The binder covers a largely nonpolar surface on 5-aminolevulinic acid synthase from Paracoccaceae, formed by short helices, the loops beside them and an exposed strand edge.

Target sequence: MSLRAITILSLTLLAAPALAQTATVETAKLGKSQVTLTAHSFLTPEELQTLRLVMTNKQALSVFLPGKPANFSALAVSPSEGFIRGGKPVASAAAVADLPDVDTARLNALQSCDKARAKASEPCVVVLEVGPAKKK

Starting binder, a 70-residue minibinder: DEELERRRRRQLRRLRRFAERRLRNPAPVISIEHFVMAMQFLRAYRSGDGFSPEVRRDFEEILALAEARQ

The predicted pose of the binder on its target:
């Protein structure tokens, strides 16, 4: 006798706010390091090319990272601002290196970026991480 | 182009100072300006286009400095 579902739920479907959330995660081993790119859709072709260069070229990795494979690095950017626009660096973007663990690197990069971004810009996200490659 | 060469030489001086500072006083913060400039130079270096022999050699020396922190 339950087919008379007369009742009604006031079903309020609240759509979650849109997030800048479709990002692919790309990982590469380069020497003794592992480089992780979070390829957010806000990244421009120049920004992506730059990050992929760090993933694939030891000279690029060594310039960005000070060369200790046991050290952790991160780059944080505001989705609203990026880190290269008009061919020029964006001052709010924050890169850190030589930190003892990935959580410290991520937090320091995010904190510096959020402090420097315009108030109206989106909160910073990490787009690149470098750390030691996993041992077998 | 003389203007491109002058700009590249100015940028190389800044990149060299950055690399030398990191050798002397390592710090956890990388200047985003120097990171972006270094990557733009590296892309141009890899393409080979318009790099004078002197600019190429100077950039290769800067890369060696960046690697010499052991």
């Amino acid at each position: 006798m339950s087919l008379r579902a007369i009742t009604i739920l006031s079903l309020t479907l609240l759509a979650a706010p849109a997030l800048a959330q479709t990002a692919t995660v790309e990982t590469a081993k380069l020497g003794k390091s592992q480089v992780t790119l979070t390829a957010h859709s806000f990244l421009t072709p120049e920004e992506l090319q730059t990050l992929r260069l760090v993933m694939t070229n030891k000279q690029a990795l060594s310039v960005f990272l000070p060369g200790k494979p046991a050290n952790f690095s991160a780059l944080a950017v505001s989705p609203s601002e990026g880190f290269i626009r008009g061919g020029k660096p964006v001052a709010s973007a924050a890169a850190v290196a030589d930190l003892p663990d990935v959580d410290t690197a991520r937090l320091n990069a995010l904190q510096s970026c959020d402090k420097a971004r315009a108030k109206a810009s989106e909160p910073c996200v990490v787009v690149l991480e470098v750390g030691p490659a996993k041992k077998k | 182009d003389e203007e491109l060469e002058r700009r590249r030489r100015r940028q190389l001086r800044r990149l060299r100072r950055f690399a030398e500072r990191r050798l002397r006083n390592p710090a956890p913060v990388i200047s985003i300006e120097h990171f972006v400039m270094a990557m733009q130079f590296l892309r141009a270096y890899r393409s080979g286009d318009g790099f004078s022999p002197e600019v190429r050699r100077d950039f290769e020396e800067i890369l060696a400095l960046a690697e010499a922190r052991q």

The binder's second helix lies across this surface, the loop before it pairs with the target strand at Ala95 and Ala97, and the other helices touch the margins. Structures and outcomes here are computed, not measured, with each effect reflecting how a prediction rates the interface. Every variant is built on and compared with the reference, the best design so far.

## Positions 28 and 33

Replacing binder Pro28 with Asp and Glu33 with Met leaves the prediction about level. Asp gives up the loop's backbone hydrogen bond to target Ala97 and its packing on Leu99, while Met rests on target Pro89 as Glu does. The lost contacts may matter little, or Met may offset them. The starting design remains the reference.

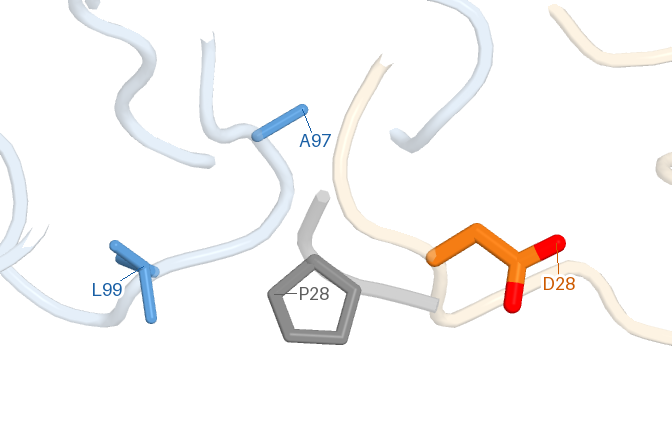
Binder Pro28 to Asp near target Ala97 and Leu99, with the old side chain gray, the new one orange and target residues blue. In every panel, a dashed line is a polar contact in that particular model; the text goes by what most predictions agree on, which may be fewer bonds.

## Positions 28 and 45

The calculation is indifferent to binder Pro28 to Val with Tyr45 to Leu. Val preserves the contacts with target Ala97 and Leu99 and adds Val96. On the second helix, Tyr45 only grazes target Gln59, so Leu forfeits little by losing touch. Neither replacement is kept.

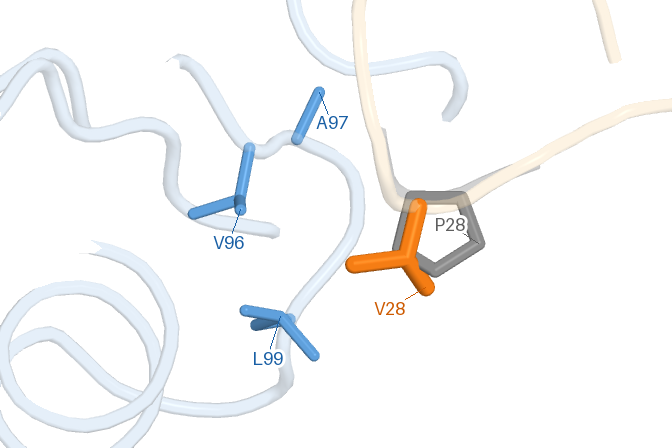
Binder Pro28 to Val beside target Val96, Ala97 and Leu99.

## Positions 28 and 67

Binder Pro28 to Arg with Glu67 to Met comes out ahead in the prediction. Arg keeps proline's contacts, although binder Arg22 loses its salt bridge to target Asp98. On the third helix, Met packs against target Lys58 and Gln59, where Glu only brushes the surface. A flexible nonpolar chain suits the methylene groups of those residues and may supply the gain, though it is not tested alone. Both replacements enter the reference.

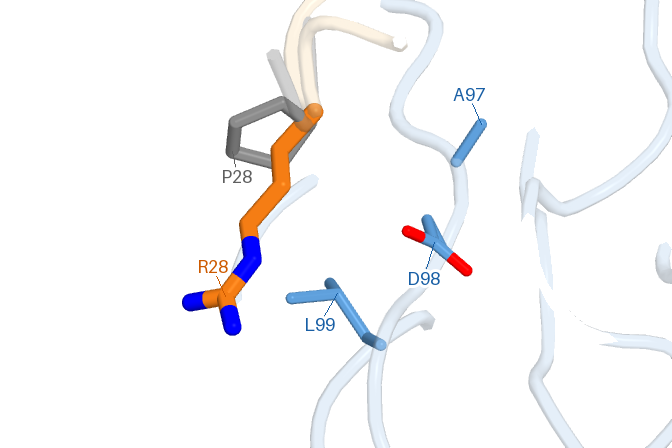
Binder Pro28 to Arg beside target Ala97, Asp98 and Leu99.

## Positions 36 and 42

Binder Val36 to Leu with Leu42 to Lys is strongly disfavored by the calculation, which no longer places the binder reliably. In the reference, Val36 sits against target Ile84 and Pro89, and Leu42 against Leu53, Gln59 and Ala60. Crowding at the first site or a buried charge at the second could be responsible.

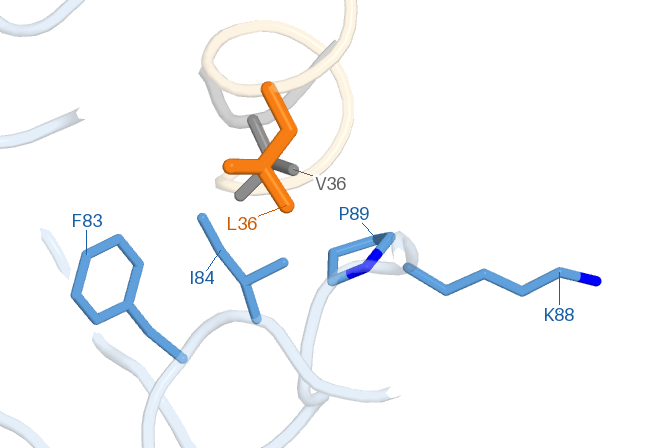
Binder Val36 to Leu with target Phe83, Ile84, Lys88 and Pro89.

## Positions 33 and 43

With binder Glu33 to Phe and Arg43 to Val, the variant falls behind in the prediction. Phe retains the contact with target Pro89. Val, short and uncharged, cannot reproduce arginine's salt bridge to target Glu46 or its hydrogen bond to Thr50, a plausible source of the loss.

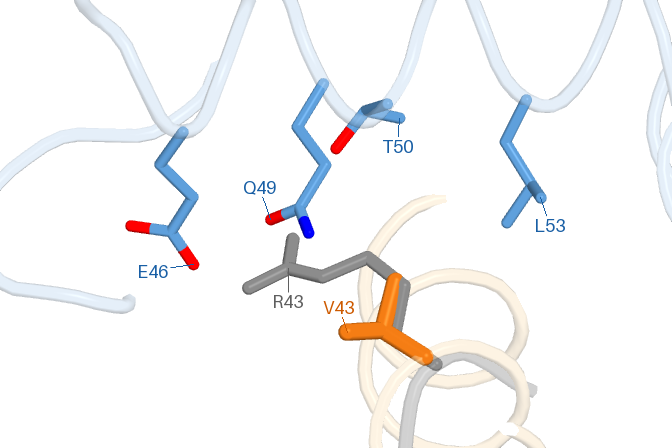
Binder Arg43 to Val near target Glu46, Gln49, Thr50 and Leu53.

## Positions 33 and 36

The pairing of binder Glu33 to Ile and Val36 to Phe finishes far behind in the prediction. Ile scarcely reaches target Pro89, while Phe still packs on Ile84 and Pro89. Farther along the helix, binder Gln40 and Arg43 lose their polar bonds to target Glu46, and Gln40 also releases Gly87. The bulky ring may shift the helix out of register with these partners.

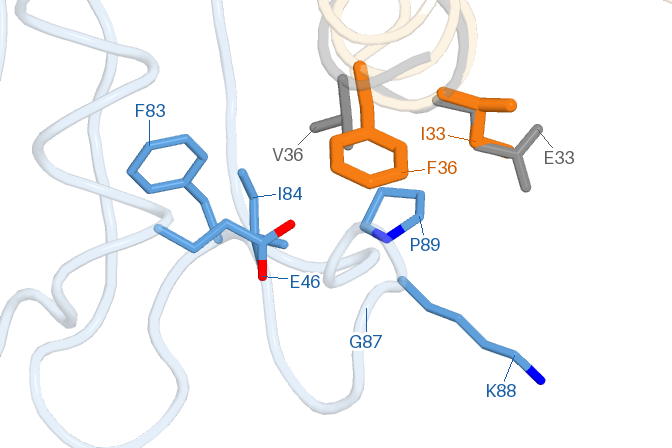
Binder Val36 to Phe and Glu33 to Ile near target Glu46, Ile84, Gly87 and Pro89.

## Positions 46 and 66

The calculation favors binder Arg46 to Leu with Ala66 to Leu. Direct contacts do not explain this well: Leu46 only skims target Leu53, on which Arg packs, and Leu66 lightly touches target Ser62 and Val63. Binder Arg22 gains a hydrogen bond to the target Ser62 backbone and packing on Pro66, hinting at a small change in seating. Both leucines are carried forward.

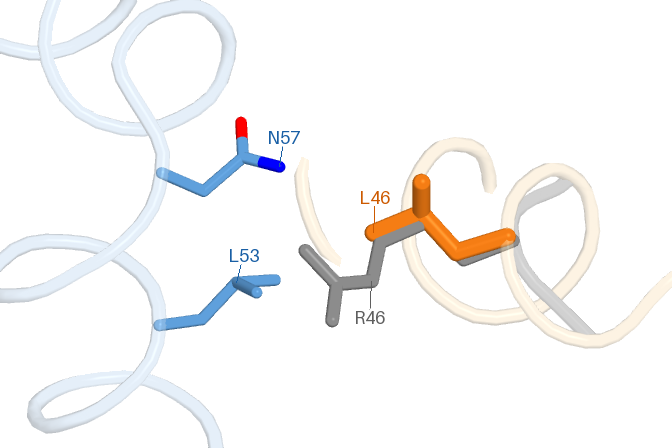
Binder Arg46 to Leu beside target Leu53 and Asn57.

## Positions 22 and 40

Binder Arg22 to Tyr with Gln40 to Arg is disfavored by the calculation. From the first helix, Tyr still packs on target Pro66 but loses the hydrogen bonds to the Ser62 and Val63 backbone. Arg40 forms a salt bridge with target Glu46, yet drops glutamine's hydrogen bond to the Gly87 backbone. The added charge pair does not rescue the variant.

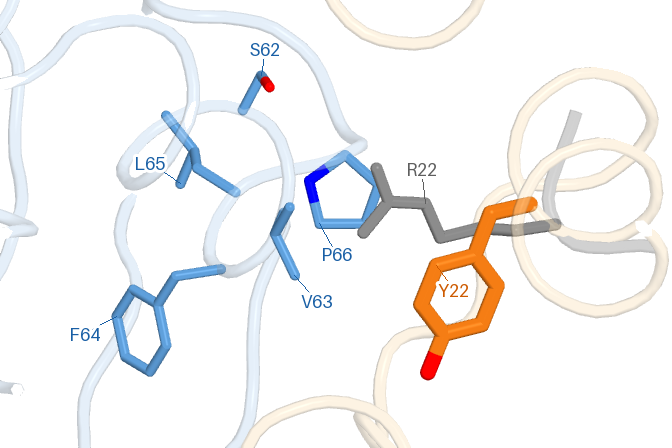
Binder Arg22 to Tyr along target Ser62 through Pro66.

## Positions 43 and 67

Changing binder Arg43 to Phe and Met67 to His puts the variant behind in the prediction. Phe spreads over target Gln49, Thr50 and Leu53 but sacrifices the salt bridge to Glu46. His loses methionine's packing on target Lys58 and Gln59. Either loss could outweigh the new aromatic contact.

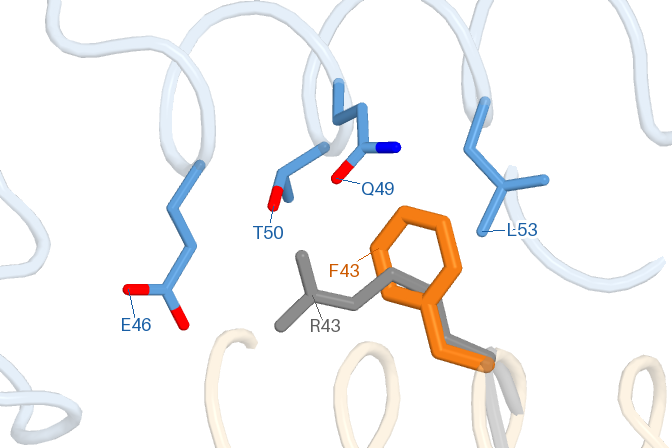
Binder Arg43 to Phe with target Glu46, Gln49, Thr50 and Leu53.

## Positions 33 and 63

Binder Glu33 to Leu with Leu63 to Val also trails the reference in the prediction. The new side chains keep their respective target partners, Pro89 and Gln59, but binder Arg22 and Phe35 lose contacts around target Val63. Valine is shorter and less suited to a helix, so it may unsettle the third helix and its neighbors.

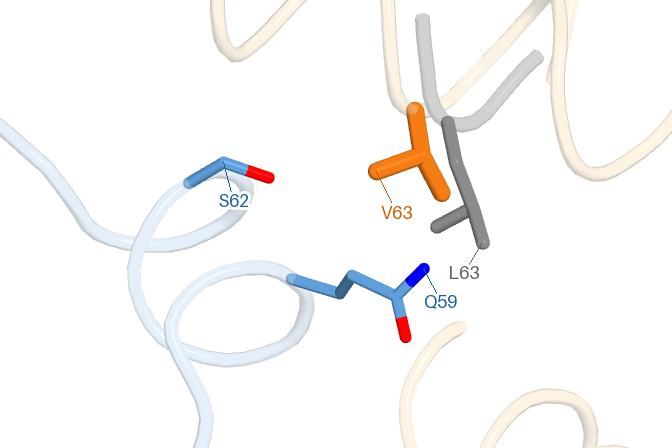
Binder Leu63 to Val beside target Gln59 and Ser62.

## Positions 42 and 63

The calculation heavily disfavors binder Leu42 to Asn with Leu63 to Pro. Asn gains a hydrogen bond to target Asn57, but puts a polar amide against Leu53 and Ala60. Pro still touches target Gln59, while binder Met67 loses that contact. Lacking a backbone NH, proline may distort the third helix.

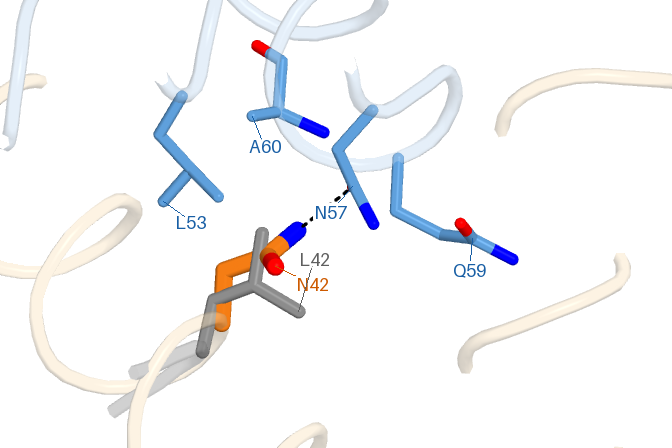
Binder Leu42 to Asn among target Leu53, Asn57, Gln59 and Ala60.

## Positions 35 and 40

Binder Phe35 to Leu with Gln40 to Asp comes out behind in the prediction. Phe fills a hollow lined by target Thr50, Val54, Val63, Phe64 and Phe83, whereas Leu packs only on Phe64. Asp replaces the hydrogen bonds to target Glu46 and Gly87 with a negative charge close to Glu46. Poor filling and repulsion may both contribute.

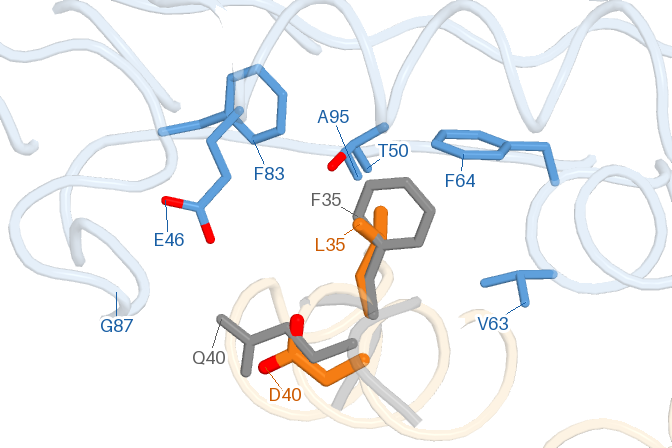
Binder Phe35 to Leu and Gln40 to Asp with target Glu46, Thr50, Val63, Phe64, Phe83 and Gly87.

## Positions 32 and 69

A variant carrying binder Ile32 to Phe and Arg69 to Phe lands far behind in the prediction. Phe32 keeps target Pro89 and Ala93, leaves Ala94, and reaches Leu75 and Phe83. Phe69 moves from target Leu65 to Pro66, Gly67 and Lys68. Meanwhile binder Gln40 loses its bond to target Glu46, and binder Arg28 leaves Leu99, suggesting that the rings are accommodated at the expense of the overall fit.

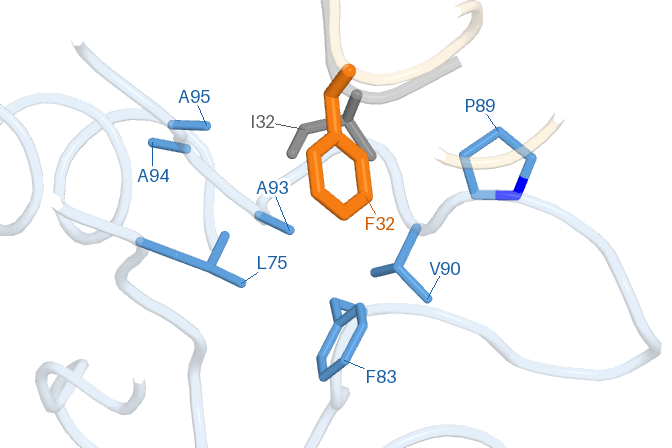
Binder Ile32 to Phe among target Leu75, Phe83, Pro89, Ala93 and Ala94.

## Positions 22 and 27

Binder Arg22 to Gln with Ala27 to Ser is neither favored nor disfavored by the calculation. Neither new residue holds a lasting target contact, although binder Arg69 takes over hydrogen bonding to the target Ser62 backbone. Arg22 thus appears dispensable, which casts more suspicion on Arg40 in the earlier Tyr22 variant. The reference is unchanged.

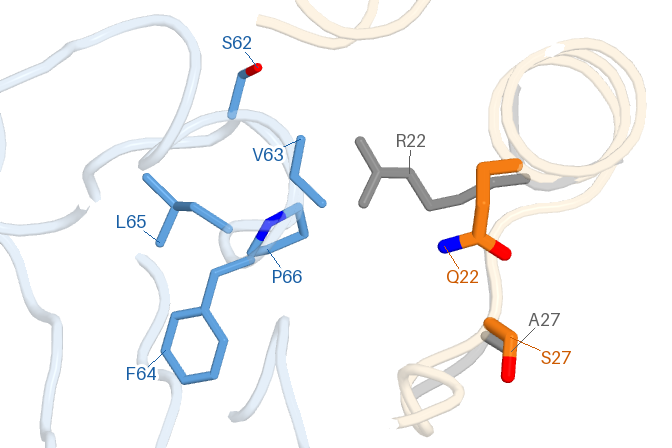
Binder Arg22 to Gln and Ala27 to Ser near target Ser62 through Pro66.

## Positions 63 and 66

The calculation disfavors binder Leu63 to Ser with Leu66 to Met. Ser forms a hydrogen bond to target Gln59 and Met packs on Ser62, yet binder Arg22 and Phe35 again lose contacts around target Val63. The resemblance to the valine variant suggests that binder Leu63 helps seat this side of the interface.

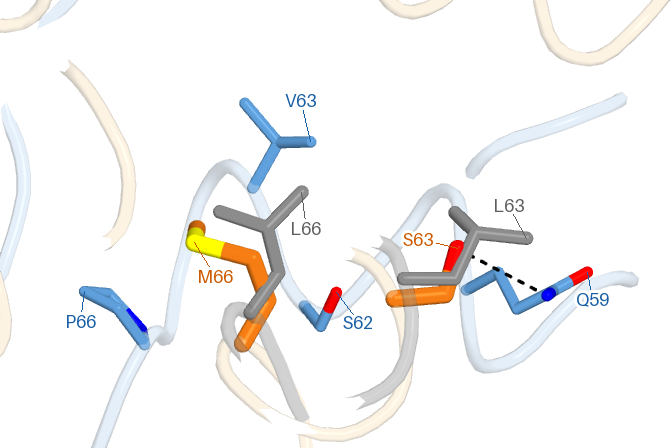
Binder Leu66 to Met and Leu63 to Ser with target Gln59, Ser62, Val63 and Pro66.

## Positions 42 and 46

Binder Leu42 to Trp with Leu46 to Phe comes out far behind in the prediction. Trp keeps the same target partners, Leu53, Gln59 and Ala60, and Phe only grazes Asn57. The contacts hardly account for so large a drop, though the rings may be too bulky for this edge.

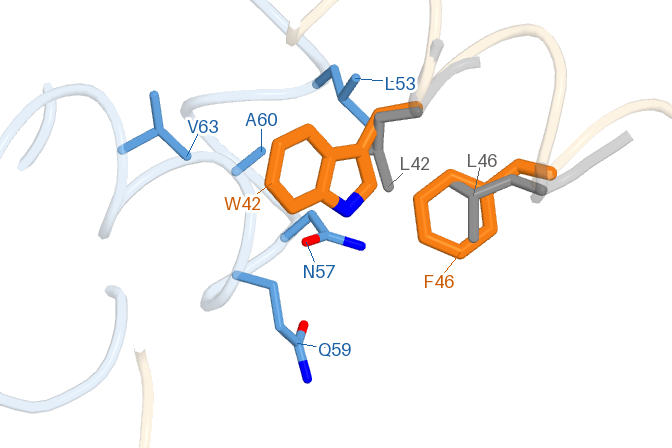
Binder Leu42 to Trp and Leu46 to Phe with target Leu53, Asn57, Gln59 and Ala60.

## What the surface asks of a binder

The best design carries Pro28 to Arg, Arg46 to Leu, Ala66 to Leu and Glu67 to Met. It comes out far ahead of the start, with a confidently predicted interface.

Final binder: DEELERRRRRQLRRLRRFAERRLRNPARVISIEHFVMAMQFLRAYLSGDGFSPEVRRDFEEILALLMARQ

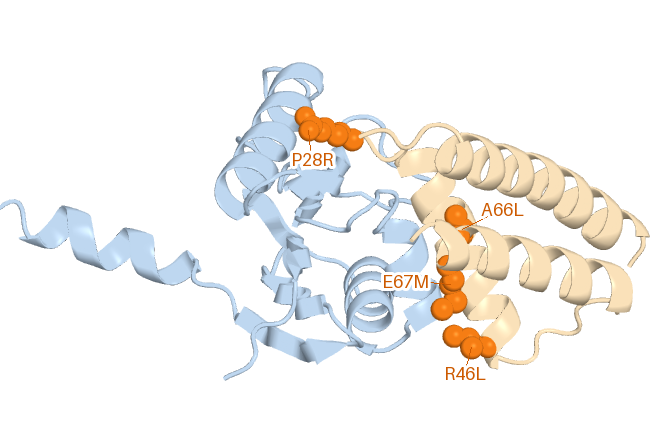
The final complex, with the target pale blue, the binder pale orange and side chains that differ from the start as orange spheres.

Because the replacements come in pairs, preferences at single positions are inferences. The predictions favor a closely fitted nonpolar face on the binder's second helix: aromatic Phe35 in the hollow, compact Ile32 and Val36 by target Pro89, and medium-sized Leu42 by target Leu53 and Ala60. Binder Met39 and the strand-pairing Ile30 complete this face, though neither is varied.

At the rim, the predictions favor binder Gln40 and Arg43, a neutral hydrogen bond donor and a positive charge facing target Glu46. They also favor nonpolar Leu63 and Met67 on the binder against target Gln59, along with the leucines at binder positions 46 and 66. Binder positions 22, 27, 28 and 45 appear more tolerant.

The changes to avoid, according to the calculation, are larger side chains at binder positions 32 and 36, polar or bulky ones at 42, a smaller one at 35, a charge at 40, loss of the charge at 43, and short or helix-breaking residues at 63.